# Side-chain swaps in a minibinder against a DUF2267 protein

The binder covers a surface of helices and adjoining loops on a DUF2267 domain-containing protein from Rubrobacteraceae. Valine, proline and tyrosine side chains offer nonpolar contact there, with glycines and charged residues nearby. The 63-residue minibinder meets this surface with two helices.

Target sequence: MQYEEFIDRVQQRAGLDSFSEAEETTQAVLTTLGEYLVGGEGLDLASQLPQGLAEHLRREPPDRPMIYSFPDFLQEIGEREGVNTDEASAHAHAVVSVLQEAVSEGEMDDVRRQFPSEFDPLFD

Starting binder: MSEEEKKKLRKKLVHIAESIIVKSEYLRDMIKKGAPGEDIEDVAEYIELLEEYFIEIAEELAQ

Computed backbone of the complex, before any changes:
Amino acid sequence: MQYEEFIDRVQQRAGLDSFSEAEETTQAVLTTLGEYLVGGEGLDLASQLPQGLAEHLRREPPDRPMIYSFPDFLQEIGEREGVNTDEASAHAHAVVSVLQEAVSEGEMDDVRRQFPSEFDPLFD
Amino acid sequence: MSEEEKKKLRKKLVHIAESIIVKSEYLRDMIKKGAPGEDIEDVAEYIELLEEYFIEIAEELAQ
Repeated sequence: MQYEEFIDRVQQRAGLDSFSEAEETTQAVLTTLGEYLVGGEGLDLASQLPQGLAEHLRREPPDRPMIYSFPDFLQEIGEREGVNTDEASAHAHAVVSVLQEAVSEGEMDDVRRQFPSEFDPLFD
Repeated sequence: MSEEEKKKLRKKLVHIAESIIVKSEYLRDMIKKGAPGEDIEDVAEYIELLEEYFIEIAEELAQ
């Protein structure tokens, strides 16, 4: 899946007014997701995405450990985007749903195994 | 410390514990699959950070 198609699908599913907003939403969600992925999984996931998306998953861990419950995960996304948690929840679901279409099933299974079951709504 | 604040800390401890469990299971499985040592070390270091944070919260709750 190419960069523009990924962002177009995010825009449609999240109900965003512009391509630029969908880029910001996608960046916030993938950056937060990448901070949770360890053991080379962020790099493996990034290898199946276009460069403009892949770079969000190749970041170093944060200066301090960020412990994300599912509500905290959504709150971090909302803070990055400047939106409330309900909007962040819808945006996170939209981005992850497009991500699941863009990458192999085996890769997504590996990603899901790094998350507690409380995160299951993110992948549904 | 208020009872409300104590409840927030206990919820955080549960979330950290759940993360440690999931990362440890992932670590076990990646070792069985022959993952590179660098990747194994990365996951192990992340678990160590989770444990350090857990201890900080537990100490705060115990005060």

All structures and outcomes here are computed predictions, untested by experiment. Each variant is compared with the parent sequence, the best design so far, and its swaps are carried forward only where stated.

## Glu18→Asp/Val22→Leu

On the binder's first helix, Glu18 touches target Pro116, and Val22 rests against target Gln114, Phe115 and Pro116. The variant is inferior by the score. It has no reliable modelled placement, so any explanation is tentative: leucine may fit poorly, or aspartate may fall short of the proline.

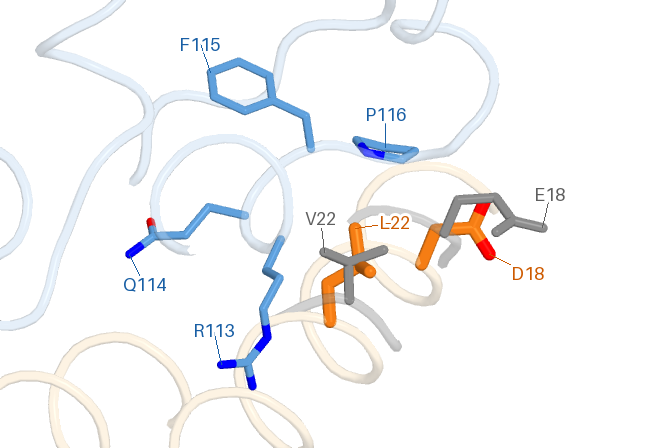
Val22→Leu and Glu18→Asp near target Gln114, Phe115 and Pro116, with old side chains gray, new ones orange and target residues blue. In every panel, a dashed line is a polar contact in that particular model; some don't hold up in repeat predictions, and the text doesn't count them.

## Lys23→Met/Leu50→Phe

Binder Lys23 lies against target Tyr36 and Val38 and hydrogen-bonds to the target's Tyr36 backbone and Gln114. Leu50, on the second helix, has no steady partner. These swaps are expected to reduce affinity. The new contacts are uncertain, but methionine cannot donate lysine's hydrogen bonds.

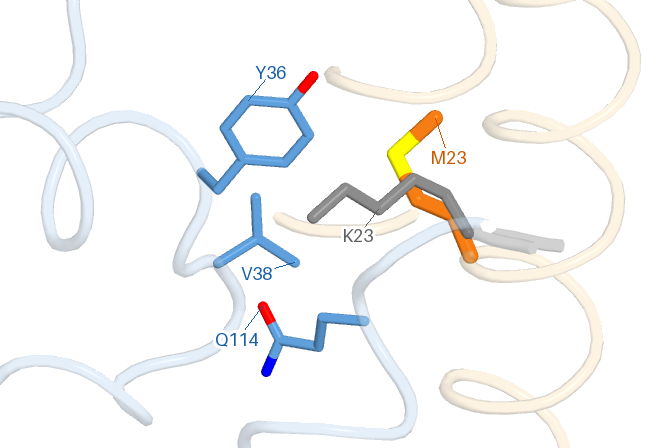
Lys23→Met beside target Tyr36, Val38 and Gln114.

## Ser19→Met/Val22→Met

Binder Ser19 hydrogen-bonds to target Tyr36, one turn from where Val22 meets target Phe115. The double methionine variant scores as inferior. No dependable pose emerges, perhaps because longer side chains crowd this face of the helix.

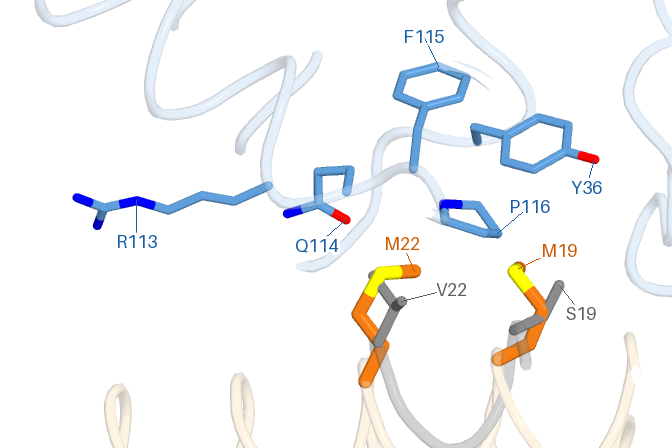
Val22→Met and Ser19→Met with target Tyr36 and Arg113 through Pro116.

## Lys23→Thr/Asp39→Asn

Binder Lys23 links target Tyr36 and Gln114, while Asp39 on the second helix touches target Gly39. Reduced affinity is predicted. The binder's position is unresolved, though threonine is probably too short to make the same link.

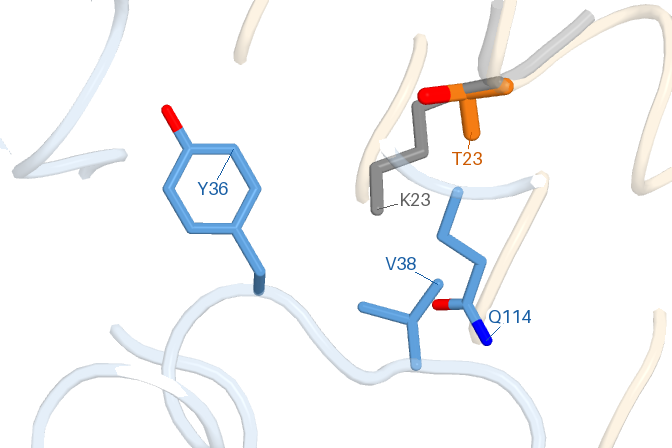
Lys23→Thr near target Tyr36, Val38 and Gln114.

## Lys23→Phe/Leu49→Val

The same hydrogen-bonding lysine changes along with binder Leu49, which contacts target Pro65. By the score, the result is inferior. It cannot be placed with confidence; lost hydrogen bonds or valine's shorter reach could be responsible.

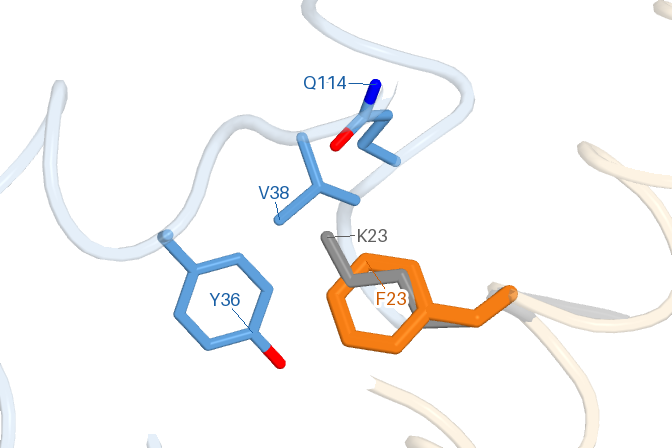
Lys23→Phe laid onto the parent's pose, with target Tyr36, Val38 and Gln114.

## Asp39→Asn/Asp42→Glu

Both binder aspartates touch target Gly39, and Asp42 hydrogen-bonds to its backbone. The score is essentially unchanged, and the parent sequence stays. Both new residues bond to that backbone and Glu42 reaches target Val38 and Pro61, but binder Lys23 stops packing against target Tyr36. This apparent tolerance of Asn39 suggests that Thr23 caused the earlier loss.

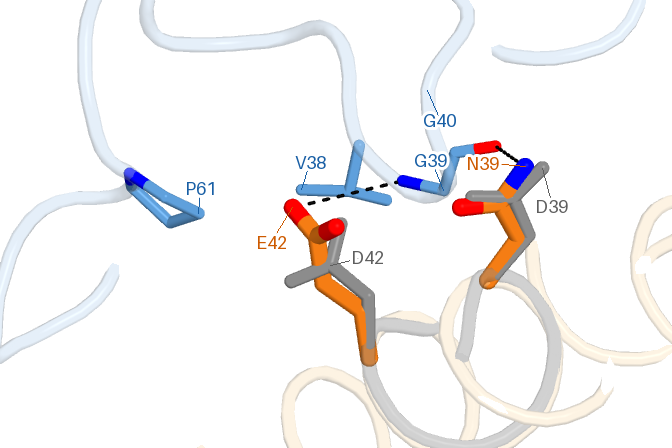
Asp42→Glu and Asp39→Asn beside target Val38, Gly39 and Pro61.

## Val22→Trp/Tyr26→His

Binder Val22 sits against target Gln114 through Pro116. One turn along, Tyr26 hydrogen-bonds to target Glu41 and leans on target Arg113 and Gln114. Affinity is expected to fall. No pose is trustworthy, but tryptophan may be too bulky, and histidine too short to reach the glutamate.

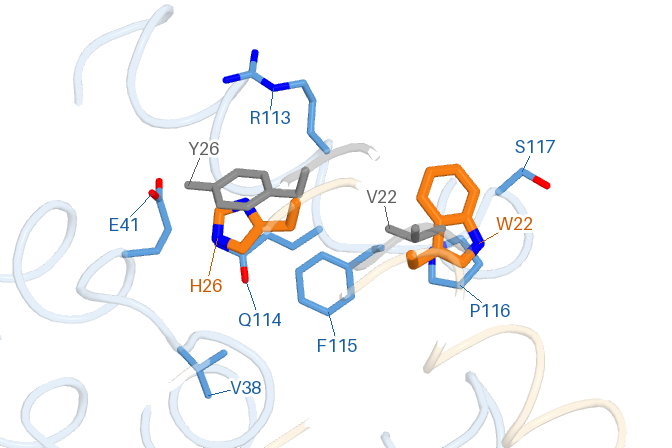
Val22→Trp and Tyr26→His with target Glu41 and Arg113 through Ser117.

## Asp29→His/Tyr46→Asn

Binder Asp29 forms a salt bridge with target Arg113, and binder Tyr46 rests on target Val38. This variant is superior by the score and becomes the parent sequence.

His29 and Asn46 pack against the same respective partners. Binder Lys33 trades its proximity to the like-charged Arg113 for a salt bridge with target Asp110. That may outweigh the costs: target Tyr36 loses its hydrogen bond to binder Ser19 and its packing with Lys23, and binder Glu18 nears the like-charged target Glu118. Neither swap can be credited alone.

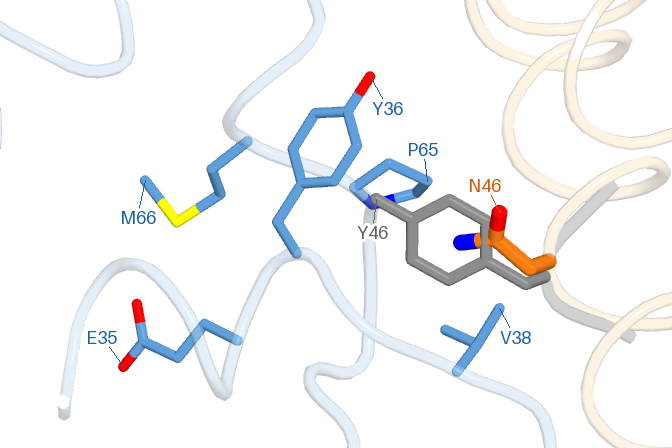
Tyr46→Asn near target Tyr36, Val38 and Pro65.

## Lys23→Val/Asp39→Arg

Binder Lys23 still bonds to target Tyr36 and Gln114, and binder Asp39 still touches target Gly39. A large reduction in affinity is predicted, with no credible pose. Valine cannot supply those hydrogen bonds, and arginine may be hard to accommodate beside the loop.

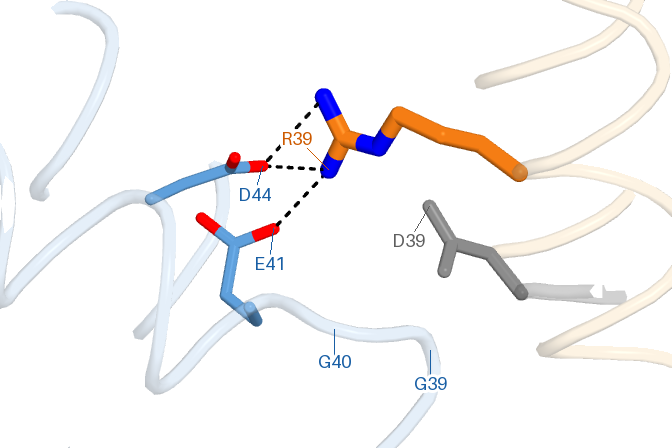
Asp39→Arg beside target Gly39, Gly40, Glu41 and Asp44.

## Ile16→Lys/Glu18→Gly

In this parent sequence, Ile16 contacts target Tyr68 and Glu18 lies near target Glu118. The variant is far inferior by the score, and its placement is uncertain. Losing a hydrophobic contact and putting flexible glycine in a helix may cost more than relieving charge repulsion gains.

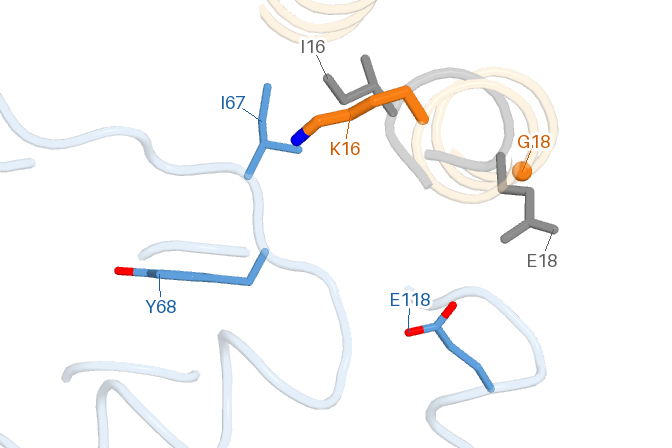
Ile16→Lys and Glu18→Gly with target Ile67, Tyr68 and Glu118.

## Val22→Met/Leu49→Tyr

Binder Val22 meets target Gln114 through Pro116, and binder Leu49 meets target Pro65. Enlarging both is expected to reduce affinity sharply. The contacts cannot be assigned, but a second loss involving Met22 suggests limited room there.

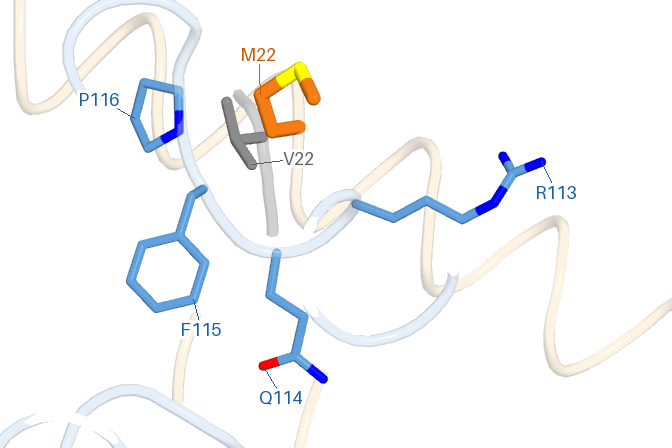
Val22→Met against target Arg113 through Pro116.

## His29→Trp/Leu50→Ala

Binder His29 lies on target Arg113, and binder Leu50 now touches target Pro65. The pair is expected to enhance affinity, and both swaps are kept.

Trp29 covers target Asp110 as well as Arg113, Ala50 meets target Tyr68, and binder Tyr26 gains a hydrogen bond to target Gln114. The broad indole and compact alanine may let the helices seat better, despite losing the Lys33 salt bridge and packing by binder Lys12 and Met30.

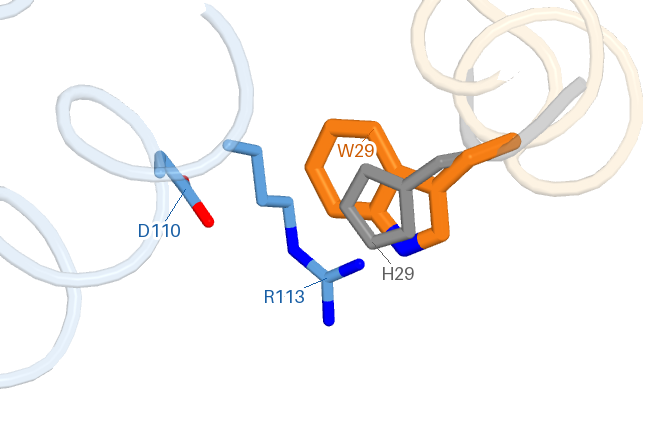
His29→Trp beside target Asp110 and Arg113.

## Asp42→Gln/Val43→Met

Binder Asp42 only grazes target Gly39 and Gly40, while its neighbor Val43 presses on target Val38. The score rates this variant far inferior. No convincing pose is found; methionine may be too long for a close contact between valines.

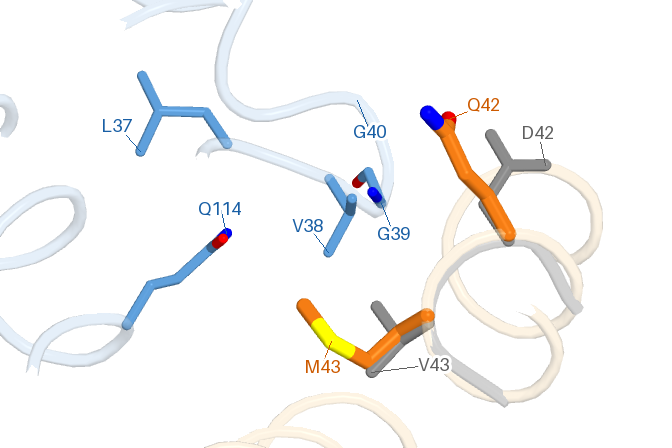
Asp42→Gln and Val43→Met laid onto the parent's pose, near target Val38, Gly39 and Gly40.

## Asn46→Tyr/Ala50→Leu

These swaps restore two starting residues, replacing binder Asn46 against target Val38 and binder Ala50 against target Tyr68. The reversion is inferior by the score. Tyr46 keeps the valine contact and both residues reach target Pro65, but binder positions 15 and 50 lose Tyr68. The smaller pair may allow a closer approach to that ring.

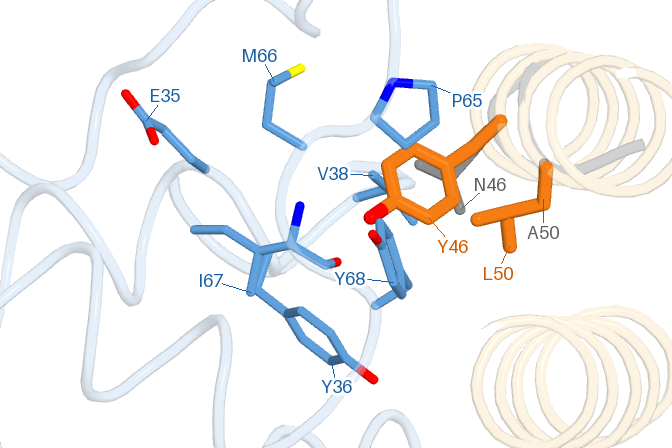
Asn46→Tyr and Ala50→Leu with target Val38, Pro65 and Tyr68.

## His15→Ile/Leu49→Trp

Binder His15 contacts target Tyr68 and Ser69 and hydrogen-bonds to target Glu118. Binder Leu49 now only brushes Tyr68. A large enhancement of affinity is predicted, and this variant becomes the parent sequence.

Ile15 retains the packing without the hydrogen bond. Trp49 lies against target Arg64 and Pro65 and bonds to the backbone of target Asp63. An indole offers both a flat surface and an NH donor, which plausibly suits this loop, although Ile15 may share the credit. The gain comes even though binder Ile16 leaves Tyr68 and binder Lys23 exchanges its hydrogen bonds for packing against target Gln114.

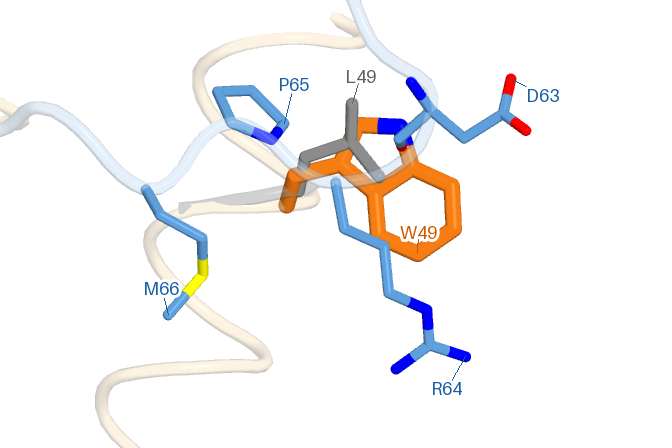
Leu49→Trp beside target Asp63 through Met66.

## Glu18→Asp/Ser19→Arg

Binder Glu18 now lacks a steady partner, and Ser19 sits against target Tyr68. This variant scores as far inferior. Asp18 skims target Pro116, while Arg19 contacts target Pro65 and Tyr68 and bonds to the target's Ile67 backbone. Binder Tyr53 loses target Met66, suggesting that arginine shifts the binder despite adding contacts.

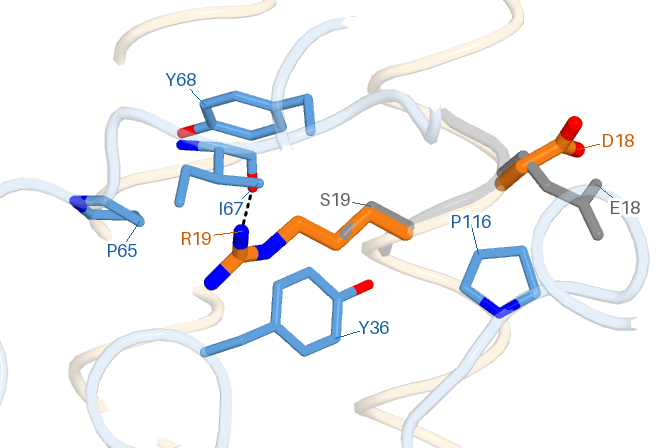
Ser19→Arg and Glu18→Asp with target Pro65, Ile67, Tyr68 and Pro116.

## Ser19→Arg/Glu45→Arg

The serine beside target Tyr68 changes together with binder Glu45, which makes no lasting target contact. Affinity is expected to drop. Arg45 finds no partner either, Arg19 repeats its contacts, and target Met66 again parts from binder Tyr53, pointing to the shared swap as the likely cause.

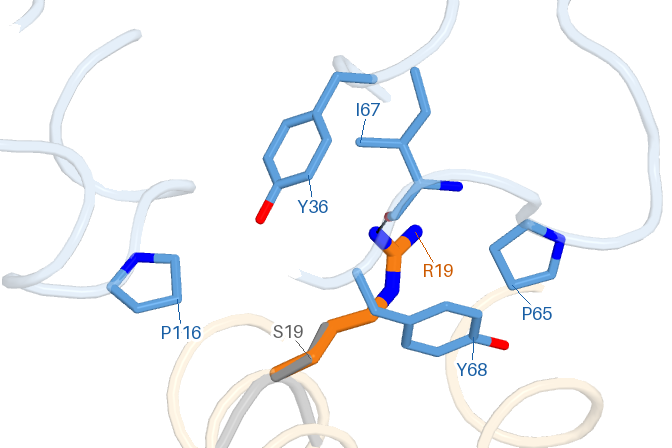
Ser19→Arg near target Tyr36, Pro65, Ile67 and Tyr68.

## Val22→Ala/Ala50→Leu

Binder Val22 fits against target Gln114 through Pro116, and binder Ala50 against target Tyr68. The swaps are expected to reduce affinity greatly, and no reliable pose results. Alanine may leave a gap, while leucine restores bulk that featured in an earlier loss.

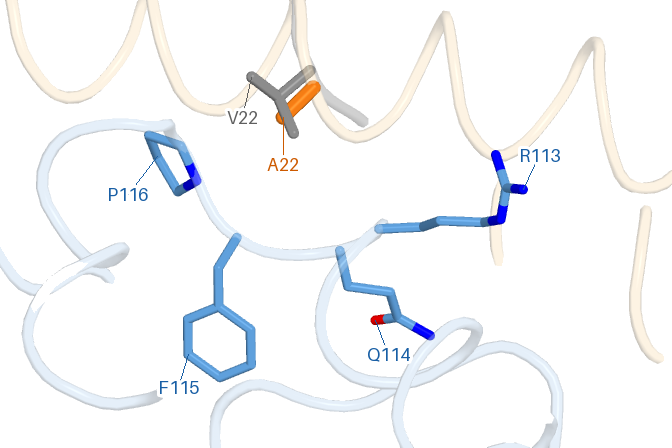
Val22→Ala beside target Arg113 through Pro116.

## Ser19→Arg/Met30→Lys

Binder Ser19 contacts target Tyr68, and binder Met30 makes only glancing contact with target Gly39. By the score, the variant is far inferior. Lys30 gains a salt bridge with target Glu41, but Arg19 makes only marginal contacts and binder Tyr53 again loses target Met66. The new charge pair apparently cannot offset a poor fit at position 19.

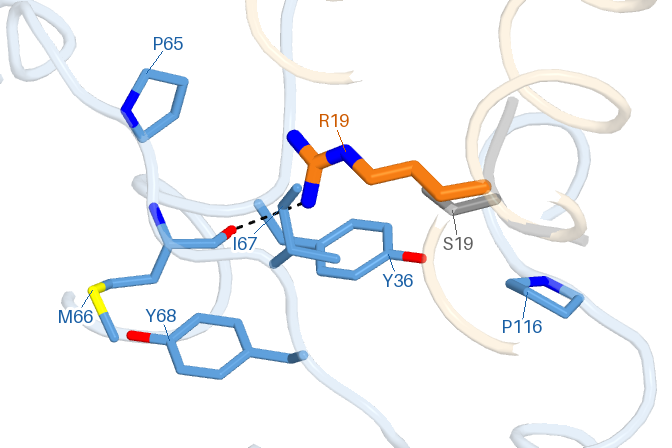
Ser19→Arg with target Tyr36 and Pro65 through Tyr68.

## His15→Ile/Asp29→Trp/Tyr46→Asn/Leu49→Trp/Leu50→Ala

The best design overall carries these five swaps. It is far superior to the starting binder by the score, and its interface is predicted with confidence.

Final binder: MSEEEKKKLRKKLVIIAESIIVKSEYLRWMIKKGAPGEDIEDVAENIEWAEEYFIEIAEELAQ

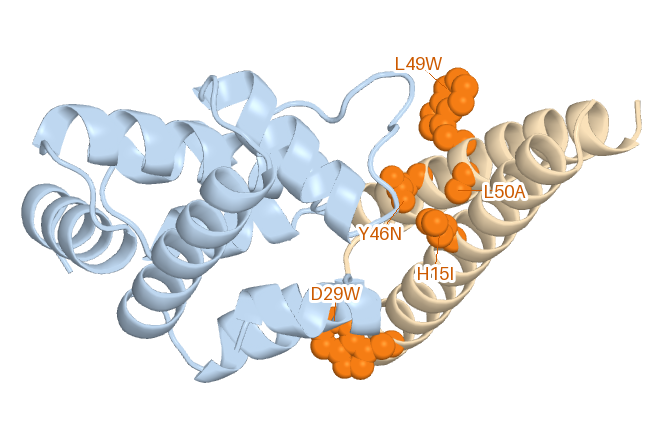
The final complex, with the target pale blue, the binder pale orange and side chains that differ from the start as orange spheres.

## What this target wants from a binder

On the binder's first helix, the predictions favor Ile15 and a small Ser19 against target Tyr68, and a compact Val22 against target Gln114 through Pro116. They also favor the long Lys23 across target Val38 and Gln114, Tyr26 hydrogen-bonding to target Glu41 and Gln114, and a broad Trp29 over target Asp110 and Arg113.

On the second helix, they favor modestly sized Val43 and Asn46 beside target Val38, Trp49 on the target's Asp63 to Pro65 loop, a small Ala50 against target Tyr68, and Tyr53 in contact with target Met66 and Tyr68. Conservative polar swaps at binder positions 39 and 42 appear tolerated.

The predictions disfavor long side chains at binder position 19, larger or smaller ones at 22, and replacement of Lys23. Because every swap is tested with a partner, these recurring patterns are firmer guides than any single variant.